# Shaping a minibinder for PTS sugar transporter subunit IIA

The starting design is a helical minibinder of 86 residues that lays its first two helices against PTS sugar transporter subunit IIA from unclassified Elusimicrobiota.

Target sequence: MGMKISDYLKEDIICLDLKSTSKKDVIEELGSIIKNSKEVTDYEMFISDVMEREKLSTTGVGDGVALPHARTNAVSKFVVAFGRSKKEVNFNSIDKKKVNLIFLMGTPKNETLDLYLVLLAHLTRLLRKEDFRQLLLKAERPSEVIKAFKDIEV

Starting binder: DEEEEKFEILLSILIKAGKYIEQHGSDFDDQIYEFAVEAARALEELTLDDFQELESVLDEAMEKGMSPEEMLEALRKKLEELKKSQ

Modelled complex:
Amino acid sequence: MGMKISDYLKEDIICLDLKSTSKKDVIEELGSIIKNSKEVTDYEMFISDVMEREKLSTTGVGDGVALPHARTNAVSKFVVAFGRSKKEVNFNSIDKKKVNLIFLMGTPKNETLDLYLVLLAHLTRLLRKEDFRQLLLKAERPSEVIKAFKDIEV
Amino acid sequence: DEEEEKFEILLSILIKAGKYIEQHGSDFDDQIYEFAVEAARALEELTLDDFQELESVLDEAMEKGMSPEEMLEALRKKLEELKKSQ
Repeated sequence: MGMKISDYLKEDIICLDLKSTSKKDVIEELGSIIKNSKEVTDYEMFISDVMEREKLSTTGVGDGVALPHARTNAVSKFVVAFGRSKKEVNFNSIDKKKVNLIFLMGTPKNETLDLYLVLLAHLTRLLRKEDFRQLLLKAERPSEVIKAFKDIEV
Repeated sequence: DEEEEKFEILLSILIKAGKYIEQHGSDFDDQIYEFAVEAARALEELTLDDFQELESVLDEAMEKGMSPEEMLEALRKKLEELKKSQ
């Protein structure tokens, strides 16, 4: 069974016009999209755990991409939110470049790590492809983002 | 904490292996995902040093120019050896 990001994407967890330009504010802005989702059982703990994980090392993995994430008791199942910013976000990325594409993720601590590990690695692999990043940067609607993931994950 | 460090090593292995596979013209392989599943399930049984050895096997395979298939086999064999030495 292949792990596909498109299986977890819905239009209501996609924001194509993030306003924030700092790491903390972007994580909070993007988190607000899934704040009331039933899978998020403690929003403040979720954001706090993501920020604590980020202190260990940046999740700005390069090429304008950041993957803020946490293993946390604040979610009951895997959650994801995707955000794009037309503004450059300061994420202290490993290549020292600003970020425009952000994937915020959380998984319960009581879930096996294999799903989470594989999804993070898989997402990073897709986002290394410049043509794919350009599709996400140019998308005008959330449905176009979902289609881009579905097409590349065939 | 030690569990988090092991998780980060596994993530590093998967990211490096994925990059290597793409550089050699191959599609992302279901076998690297299966390796990740097996290694993640061993987090409680294996030591931090064991996971560092796994990363060293990957690094050496890449340095020697092994094929993606040979690299994955080396990783899988090393994981099985480490599990048996429990």

From binder helix 1, Phe7, Leu10, Leu11 and Leu14 cover a hydrophobic patch formed by target Leu113, Tyr116, Leu117, Leu120 and Ala121. From helix 2, Tyr33, Ala40 and Leu43 rest on target Val118, Asp114 and Leu113, respectively. Salt bridges join binder Glu3 and Glu4 to target Arg71, binder Glu8 to target Arg53, binder Glu22 to target Arg128, and binder Arg41 to target Asp114.

All structures and changes in binding here are computed, not measured. Each step edits the current lead, the best binder up to that point.

## The hydrophobic patch and its charged border

Step 1. What does E3Q do by removing a charge from helix 1?

Prediction: The ranking is essentially unchanged, and the edit is not kept. Binder Glu3 gives up its salt bridge to target Arg71, while the glutamine only grazes target Leu113. Binder Leu14 also loses contact with target Ala121. This particular bridge seems dispensable.

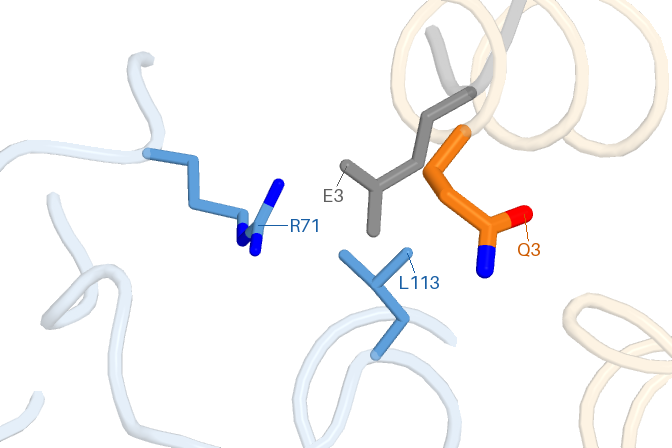
E3Q beside target Arg71 and Leu113, with the old side chain gray, the new one orange and target residues blue. In every panel, a dashed line is a polar contact in that particular model; the description keeps to bonds found in a majority of the models.

Step 2. How does the binder fare with F7P/A40L?

Prediction: It ranks lower. Binder Phe7 had covered target Leu113, Tyr116, Leu117 and Leu120, and binder Ala40 had met target Asp114; the variant cannot be placed reliably. Proline removes the ring and may disturb the helix, while leucine may crowd the interface, but their effects cannot be separated.

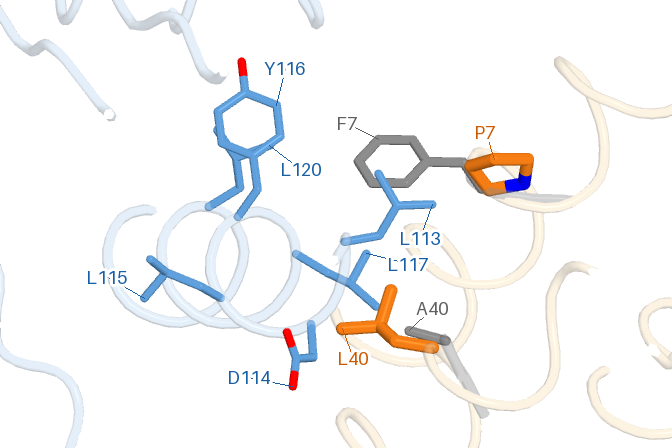
F7P/A40L overlaid on the earlier pose, near target Leu113, Asp114, Tyr116, Leu117 and Leu120.

Step 3. What comes of adding aromatic side chains with E3Y/E4W/L43W?

Prediction: The result is a predicted loss. The edits replace the glutamates paired with target Arg71 and the leucine against target Leu113. No dependable binding arrangement emerges, so lost charge and excess bulk are only possible explanations.

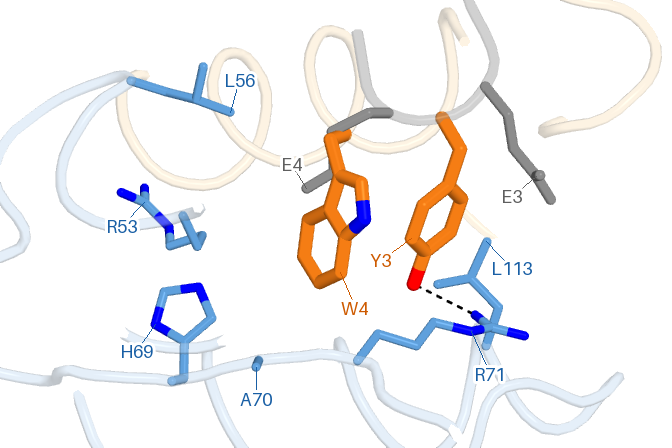
E3Y/E4W with target Arg53, His69, Arg71 and Leu113.

Step 4. Where does E8R/L10K/L43Q rank?

Prediction: Lower than the current lead. Binder position 8, formerly paired with target Arg53, now shares its charge, and polar side chains replace the leucines on target Leu117 and Leu113. Repulsion and poorer hydrophobic cover are plausible, though the variant's placement is uncertain.

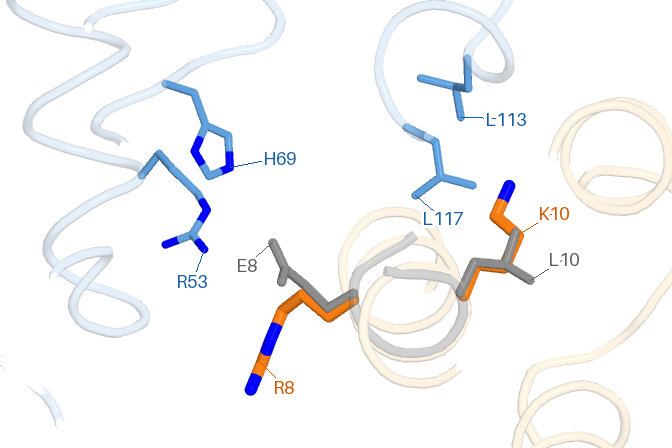
E8R/L10K overlaid on the earlier pose, with target Arg53, His69, Leu113 and Leu117.

Step 5. What happens when I15Y/A36F puts a ring on each contacting helix?

Prediction: The predicted effect is negative. Binder Ile15 and Ala36 had only brushed target Thr124 and Leu117, respectively, and the variant finds no clear seat. Light contact may not mean there is room for a ring.

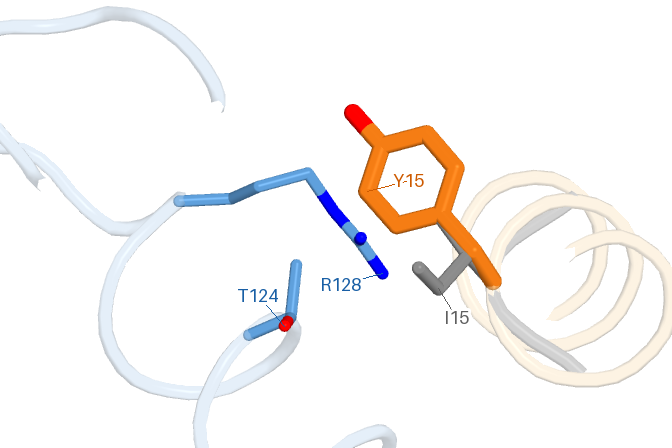
I15Y overlaid on the earlier pose, near target Thr124 and Arg128.

Step 6. Does V37E, an added acid on helix 2, change the ranking?

Prediction: Not appreciably, so the starting design remains the current lead. Binder Val37 skims target Asp114, and the glutamate skims target Val118. Neither is much engaged, which may explain the tolerance.

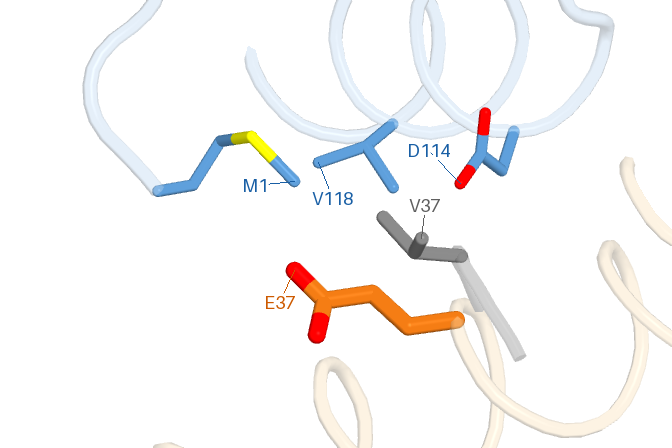
V37E near target Asp114 and Val118.

## Along helix 1 and across to helix 2

Step 7. What follows when L14N puts a polar amide in place of leucine?

Prediction: A predicted gain makes this the current lead. Binder Leu14 lay against target Leu117 and Ala121; the asparagine keeps the Ala121 contact and hydrogen-bonds to target Thr124. An amide probably suits this boundary between hydrophobic and polar surface.

Salt bridges shift as well and may contribute. Binder Asp1, Lys19 and Asp30 now pair with target Arg71, Asp95 and Arg125, respectively, while binder Glu4 and Arg41 lose their bridges.

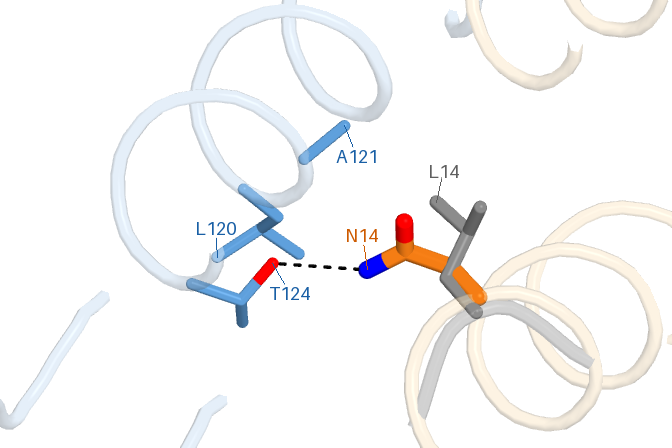
L14N with target Leu120, Ala121 and Thr124, the old binder overlaid on the new pose.

Step 8. How does K19V, trading a charge for a branched hydrophobic group, compare?

Prediction: It ranks about level and is set aside. Binder Lys19 bridged to target Asp63 and Asp95, whereas valine leans on target Ile94, perhaps an even exchange. Binder Asp29 shifts its packing from target Arg125 to Arg128, and binder Asn14 loses its packing against target Ala121.

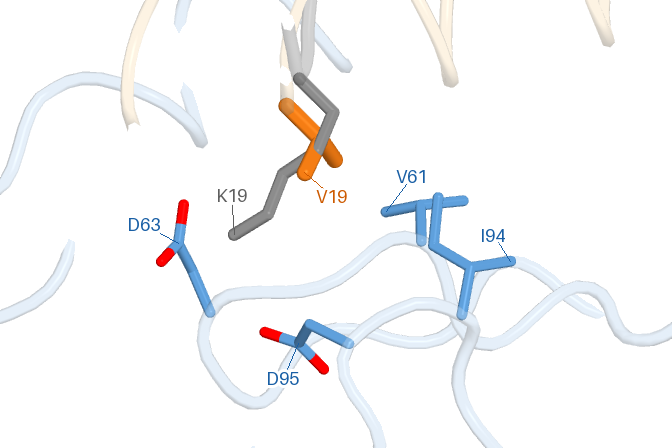
K19V among target Val61, Asp63, Ile94 and Asp95.

Step 9. What is the effect of E3W/F7R/L43K?

Prediction: The predicted loss is large. Binder Glu3 was only lightly engaged, but Phe7 and Leu43 both covered target Leu113 and Leu117, and the variant has no trustworthy placement. Putting charges against that hydrophobic surface is a likely cost, although no edit is isolated.

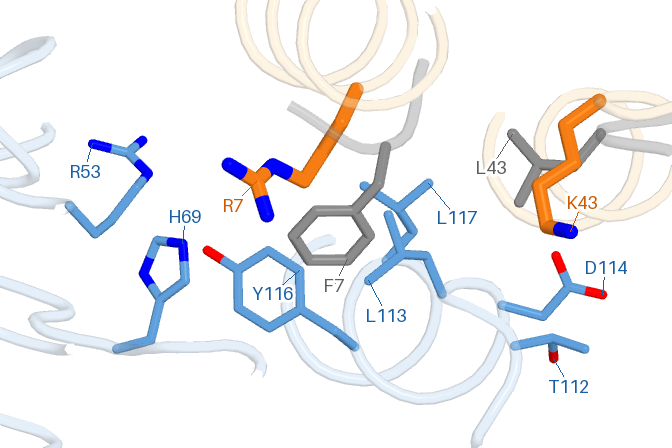
F7R/L43K with target Leu113, Asp114, Tyr116 and Leu117.

Step 10. What does shortening an acidic side chain with D29A do?

Prediction: The design ranks lower. Binder Asp29 lay against target Arg125 and formed a salt bridge with target Arg128; alanine merely grazes Arg125. In this setting, those interactions appear useful.

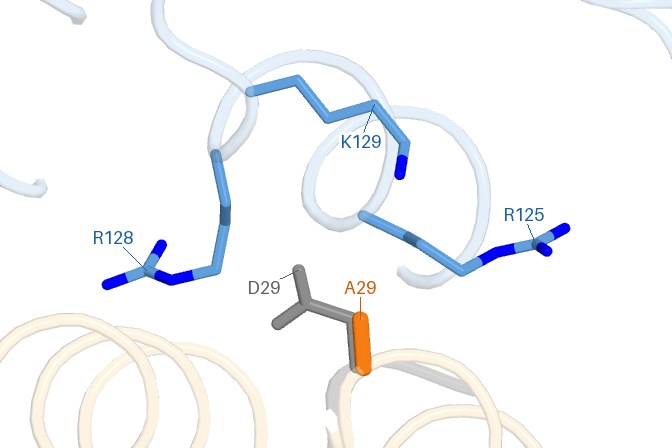
D29A beside target Arg125, Arg128 and Lys129.

Step 11. Does moving a side chain's branch point with L11I matter?

Prediction: Yes, the predicted effect is negative. Both side chains rest on target Leu120, so the local contact does not explain the result. Farther away, binder Lys19 loses its bridge to target Asp95, possibly reflecting a small shift of the helix.

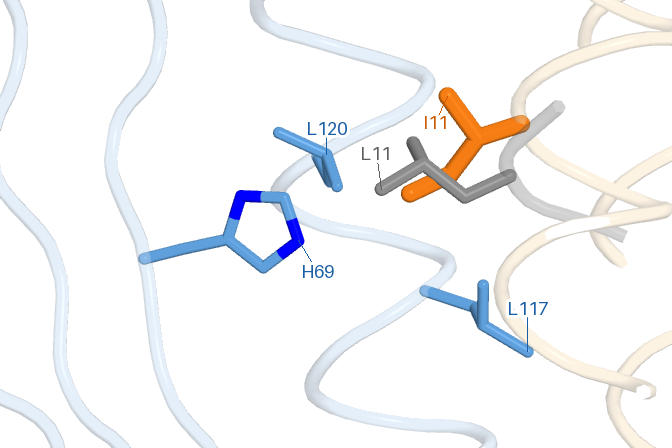
L11I with target His69, Leu117 and Leu120.

## The target's loops and basic edge

Step 12. How does the pair I15N/K19V fare?

Prediction: It ranks higher, and both edits are carried forward. Binder Asn15 meets target Val61, as isoleucine did in the preceding lead. Binder Val19 exchanges lysine's salt bridges for packing against target Ile94 and Asp95, and binder Asp29 leaves target Arg125. Since K19V alone was neutral, I15N or the combination seems responsible, though the contacts do not show why.

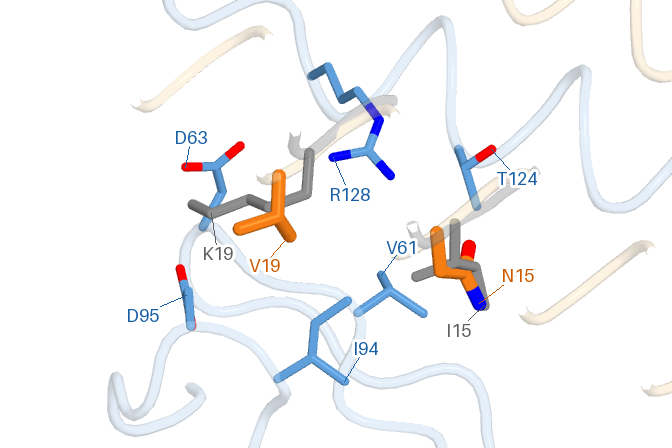
I15N/K19V near target Val61, Asp63, Ile94 and Asp95.

Step 13. What does D29A/K84A do in this background?

Prediction: It brings a large predicted gain and becomes the current lead. Binder Asp29 had rested on target Arg128, while alanine only brushes Arg125 and Arg128. Binder position 84, on helix 4, has no lasting target contact before or after, and binder Glu22 gains contact with target Asp63.

Unlike in step 10, binder Asp29 has no salt bridge to lose, which may make its removal cheaper. That does not account for the gain, and neither edit can take sole credit.

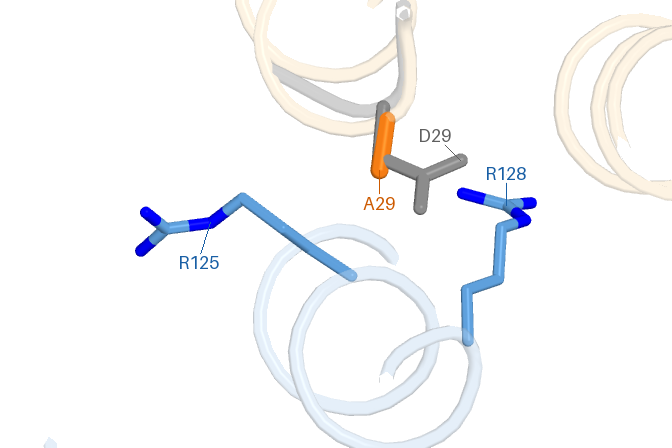
D29A beside target Arg125 and Arg128.

## Across both contacting helices

Step 14. Where does E4I/K16A/G18S leave the design?

Prediction: It ranks far lower. Binder Glu4, paired again with target Arg71 in the current lead, loses its charge. Binder Lys16 and Gly18 had lightly touched target Ile94 and Arg128, respectively. The missing bridge or crowding by serine could matter, but there is no reliable model of the complex to distinguish them.

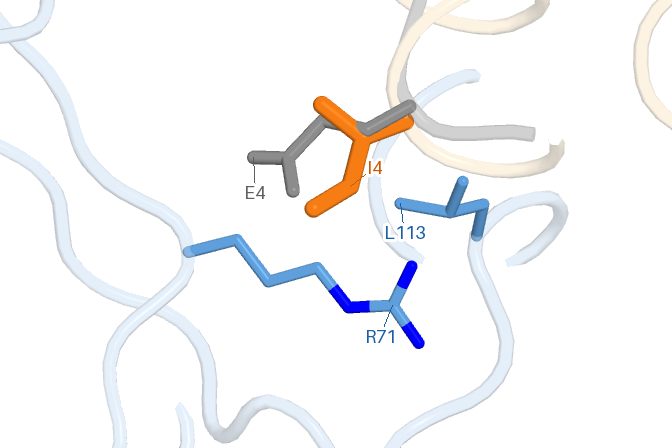
E4I near target Arg71 and Leu113.

Step 15. What happens when A39I enlarges a side chain on helix 2?

Prediction: The predicted effect is strongly negative. Neither side chain makes sustained contact with the target, yet binder Leu11 comes away from target Leu120. The extra bulk may alter how the binder's own helices fit together.

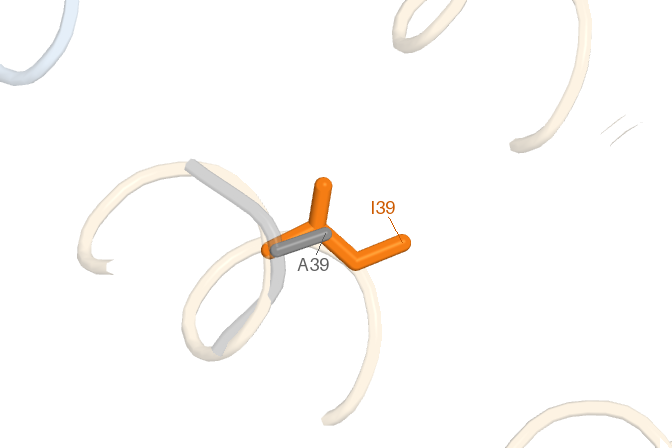
A39I, with no target residue near enough to be drawn.

Step 16. How does the neighboring edit A40I compare with the current lead?

Prediction: Here too the predicted loss is large. Isoleucine keeps alanine's contacts with target Asp114 and Leu117 and adds Val118. However, binder Leu10 leaves target Leu117, binder Val37 leaves target Val118, and binder Leu43 slides from target Leu113 to Leu117. The larger residue seems to displace its neighbors.

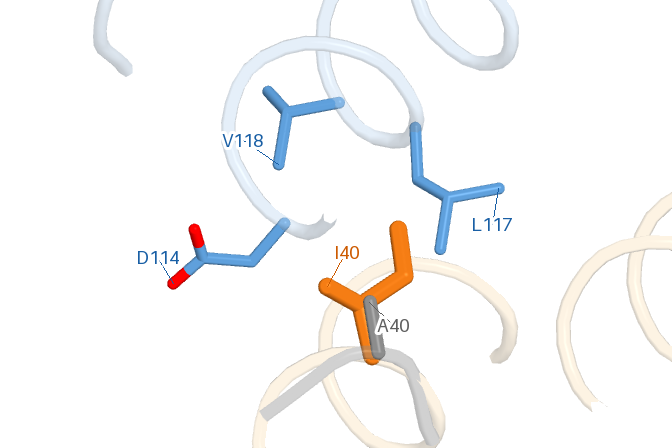
A40I against target Asp114, Leu117 and Val118.

Step 17. What comes of K16R, which exchanges one positive side chain for another?

Prediction: The predicted effect is positive, and the edit is kept. Arginine, like lysine, only skims target Ile94. Binder Ala29 settles against target Arg125, but nothing at the edited site explains the improvement.

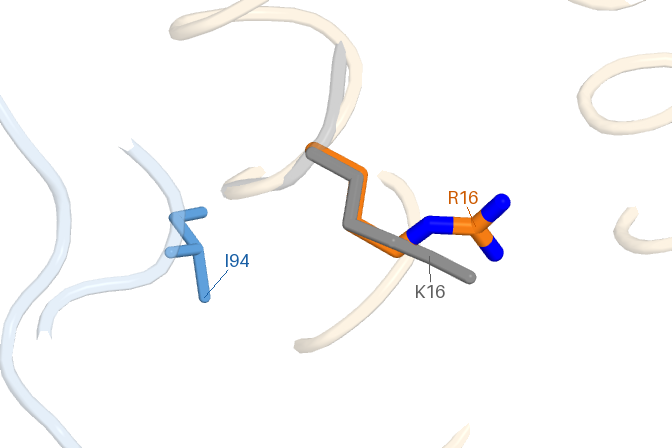
K16R near target Ile94.

Step 18. How do the hydrophobic swaps F7I/V19L turn out?

Prediction: Together they rank lower. Binder Ile7 retains target Leu113 and Leu117 but trades Tyr116 for Arg71, while binder Leu19 keeps valine's partners. Binder Asn14 loses its hydrogen bond to target Thr124, and binder Leu10 leaves target Leu117. New contacts, including a salt bridge from binder Glu22 to target Arg133, apparently do not compensate.

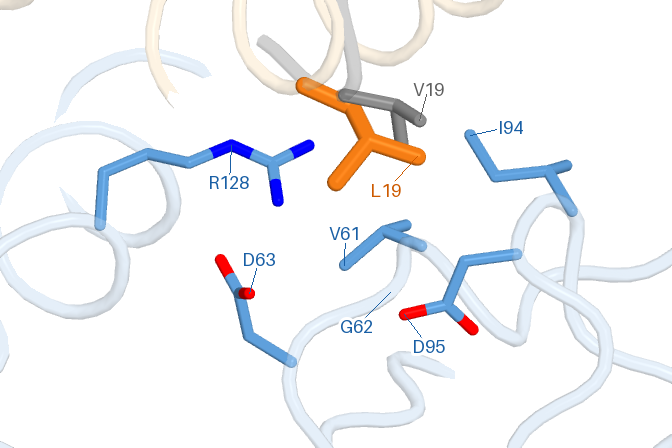
V19L among target Val61, Asp63, Ile94 and Asp95.

Step 19. What does D1S/E3L/L10G do near the binder's amino terminus?

Prediction: It gives a predicted gain, and all three edits are kept. Binder Leu3 sits against target Leu113, which glutamate only grazed, while position 1 still has no stable target contact. Binder Gly10 largely gives up leucine's contact with target Leu117, but binder Leu11 and Ala40 now cover that residue. Binder Leu43 gains target Asp114, and binder Ala29 leaves target Arg125. Better hydrophobic fit is a plausible reason, although no edit is tested alone.

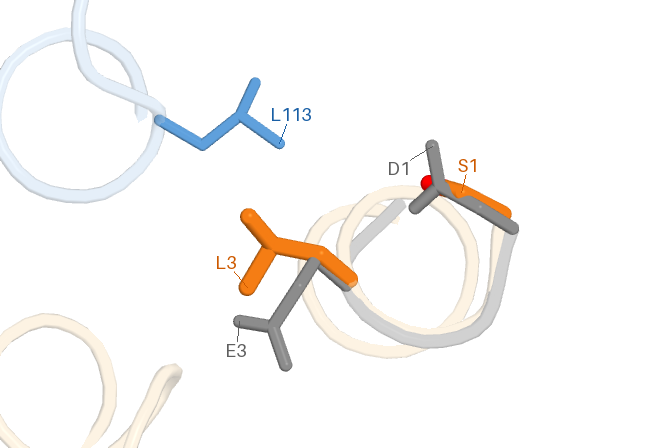
D1S/E3L with target Leu113.

## The interface as a whole

The best design comes from step 19 and ranks far higher than the start, with a confidently predicted interface. It carries D1S/E3L/L10G/L14N/I15N/K16R/K19V/D29A/K84A.

Final binder: SELEEKFEIGLSINNRAGVYIEQHGSDFADQIYEFAVEAARALEELTLDDFQELESVLDEAMEKGMSPEEMLEALRKKLEELKASQ

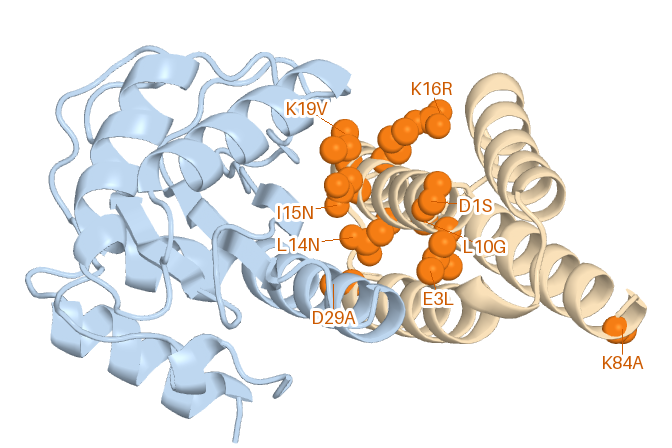
The final complex, with the target pale blue, the binder pale orange and side chains that differ from the start as orange spheres.

The predictions favor a hydrophobic center, with binder Leu3, Phe7, Leu11 and Leu43 covering the patch around target Leu113, Tyr116, Leu117 and Leu120. Binder Tyr33 and Val37 extend that cover to target Val118. Where the surface turns polar, they favor asparagine at binder position 14, hydrogen-bonded to target Thr124. Binder Asn15 and Val19, favored as a pair, meet the target's loops, and arginine is preferred to lysine at binder position 16.

Acidic residues complement the basic border: binder Glu4 pairs with target Arg71, binder Glu8 with target Arg53, and binder Asp30 with target Arg125 and Lys129. Not every charge appears necessary, since the best design does without those at positions 3, 19 and 29. It also leaves binder Glu22 close to the like charge of target Asp63.

The predictions favor keeping alanine at binder positions 39 and 40 and leucine at position 11, avoiding isoleucine at each. On the less direct evidence of combined edits, they also discourage replacing binder Phe7 or Leu43 and removing the acids at positions 4 and 8.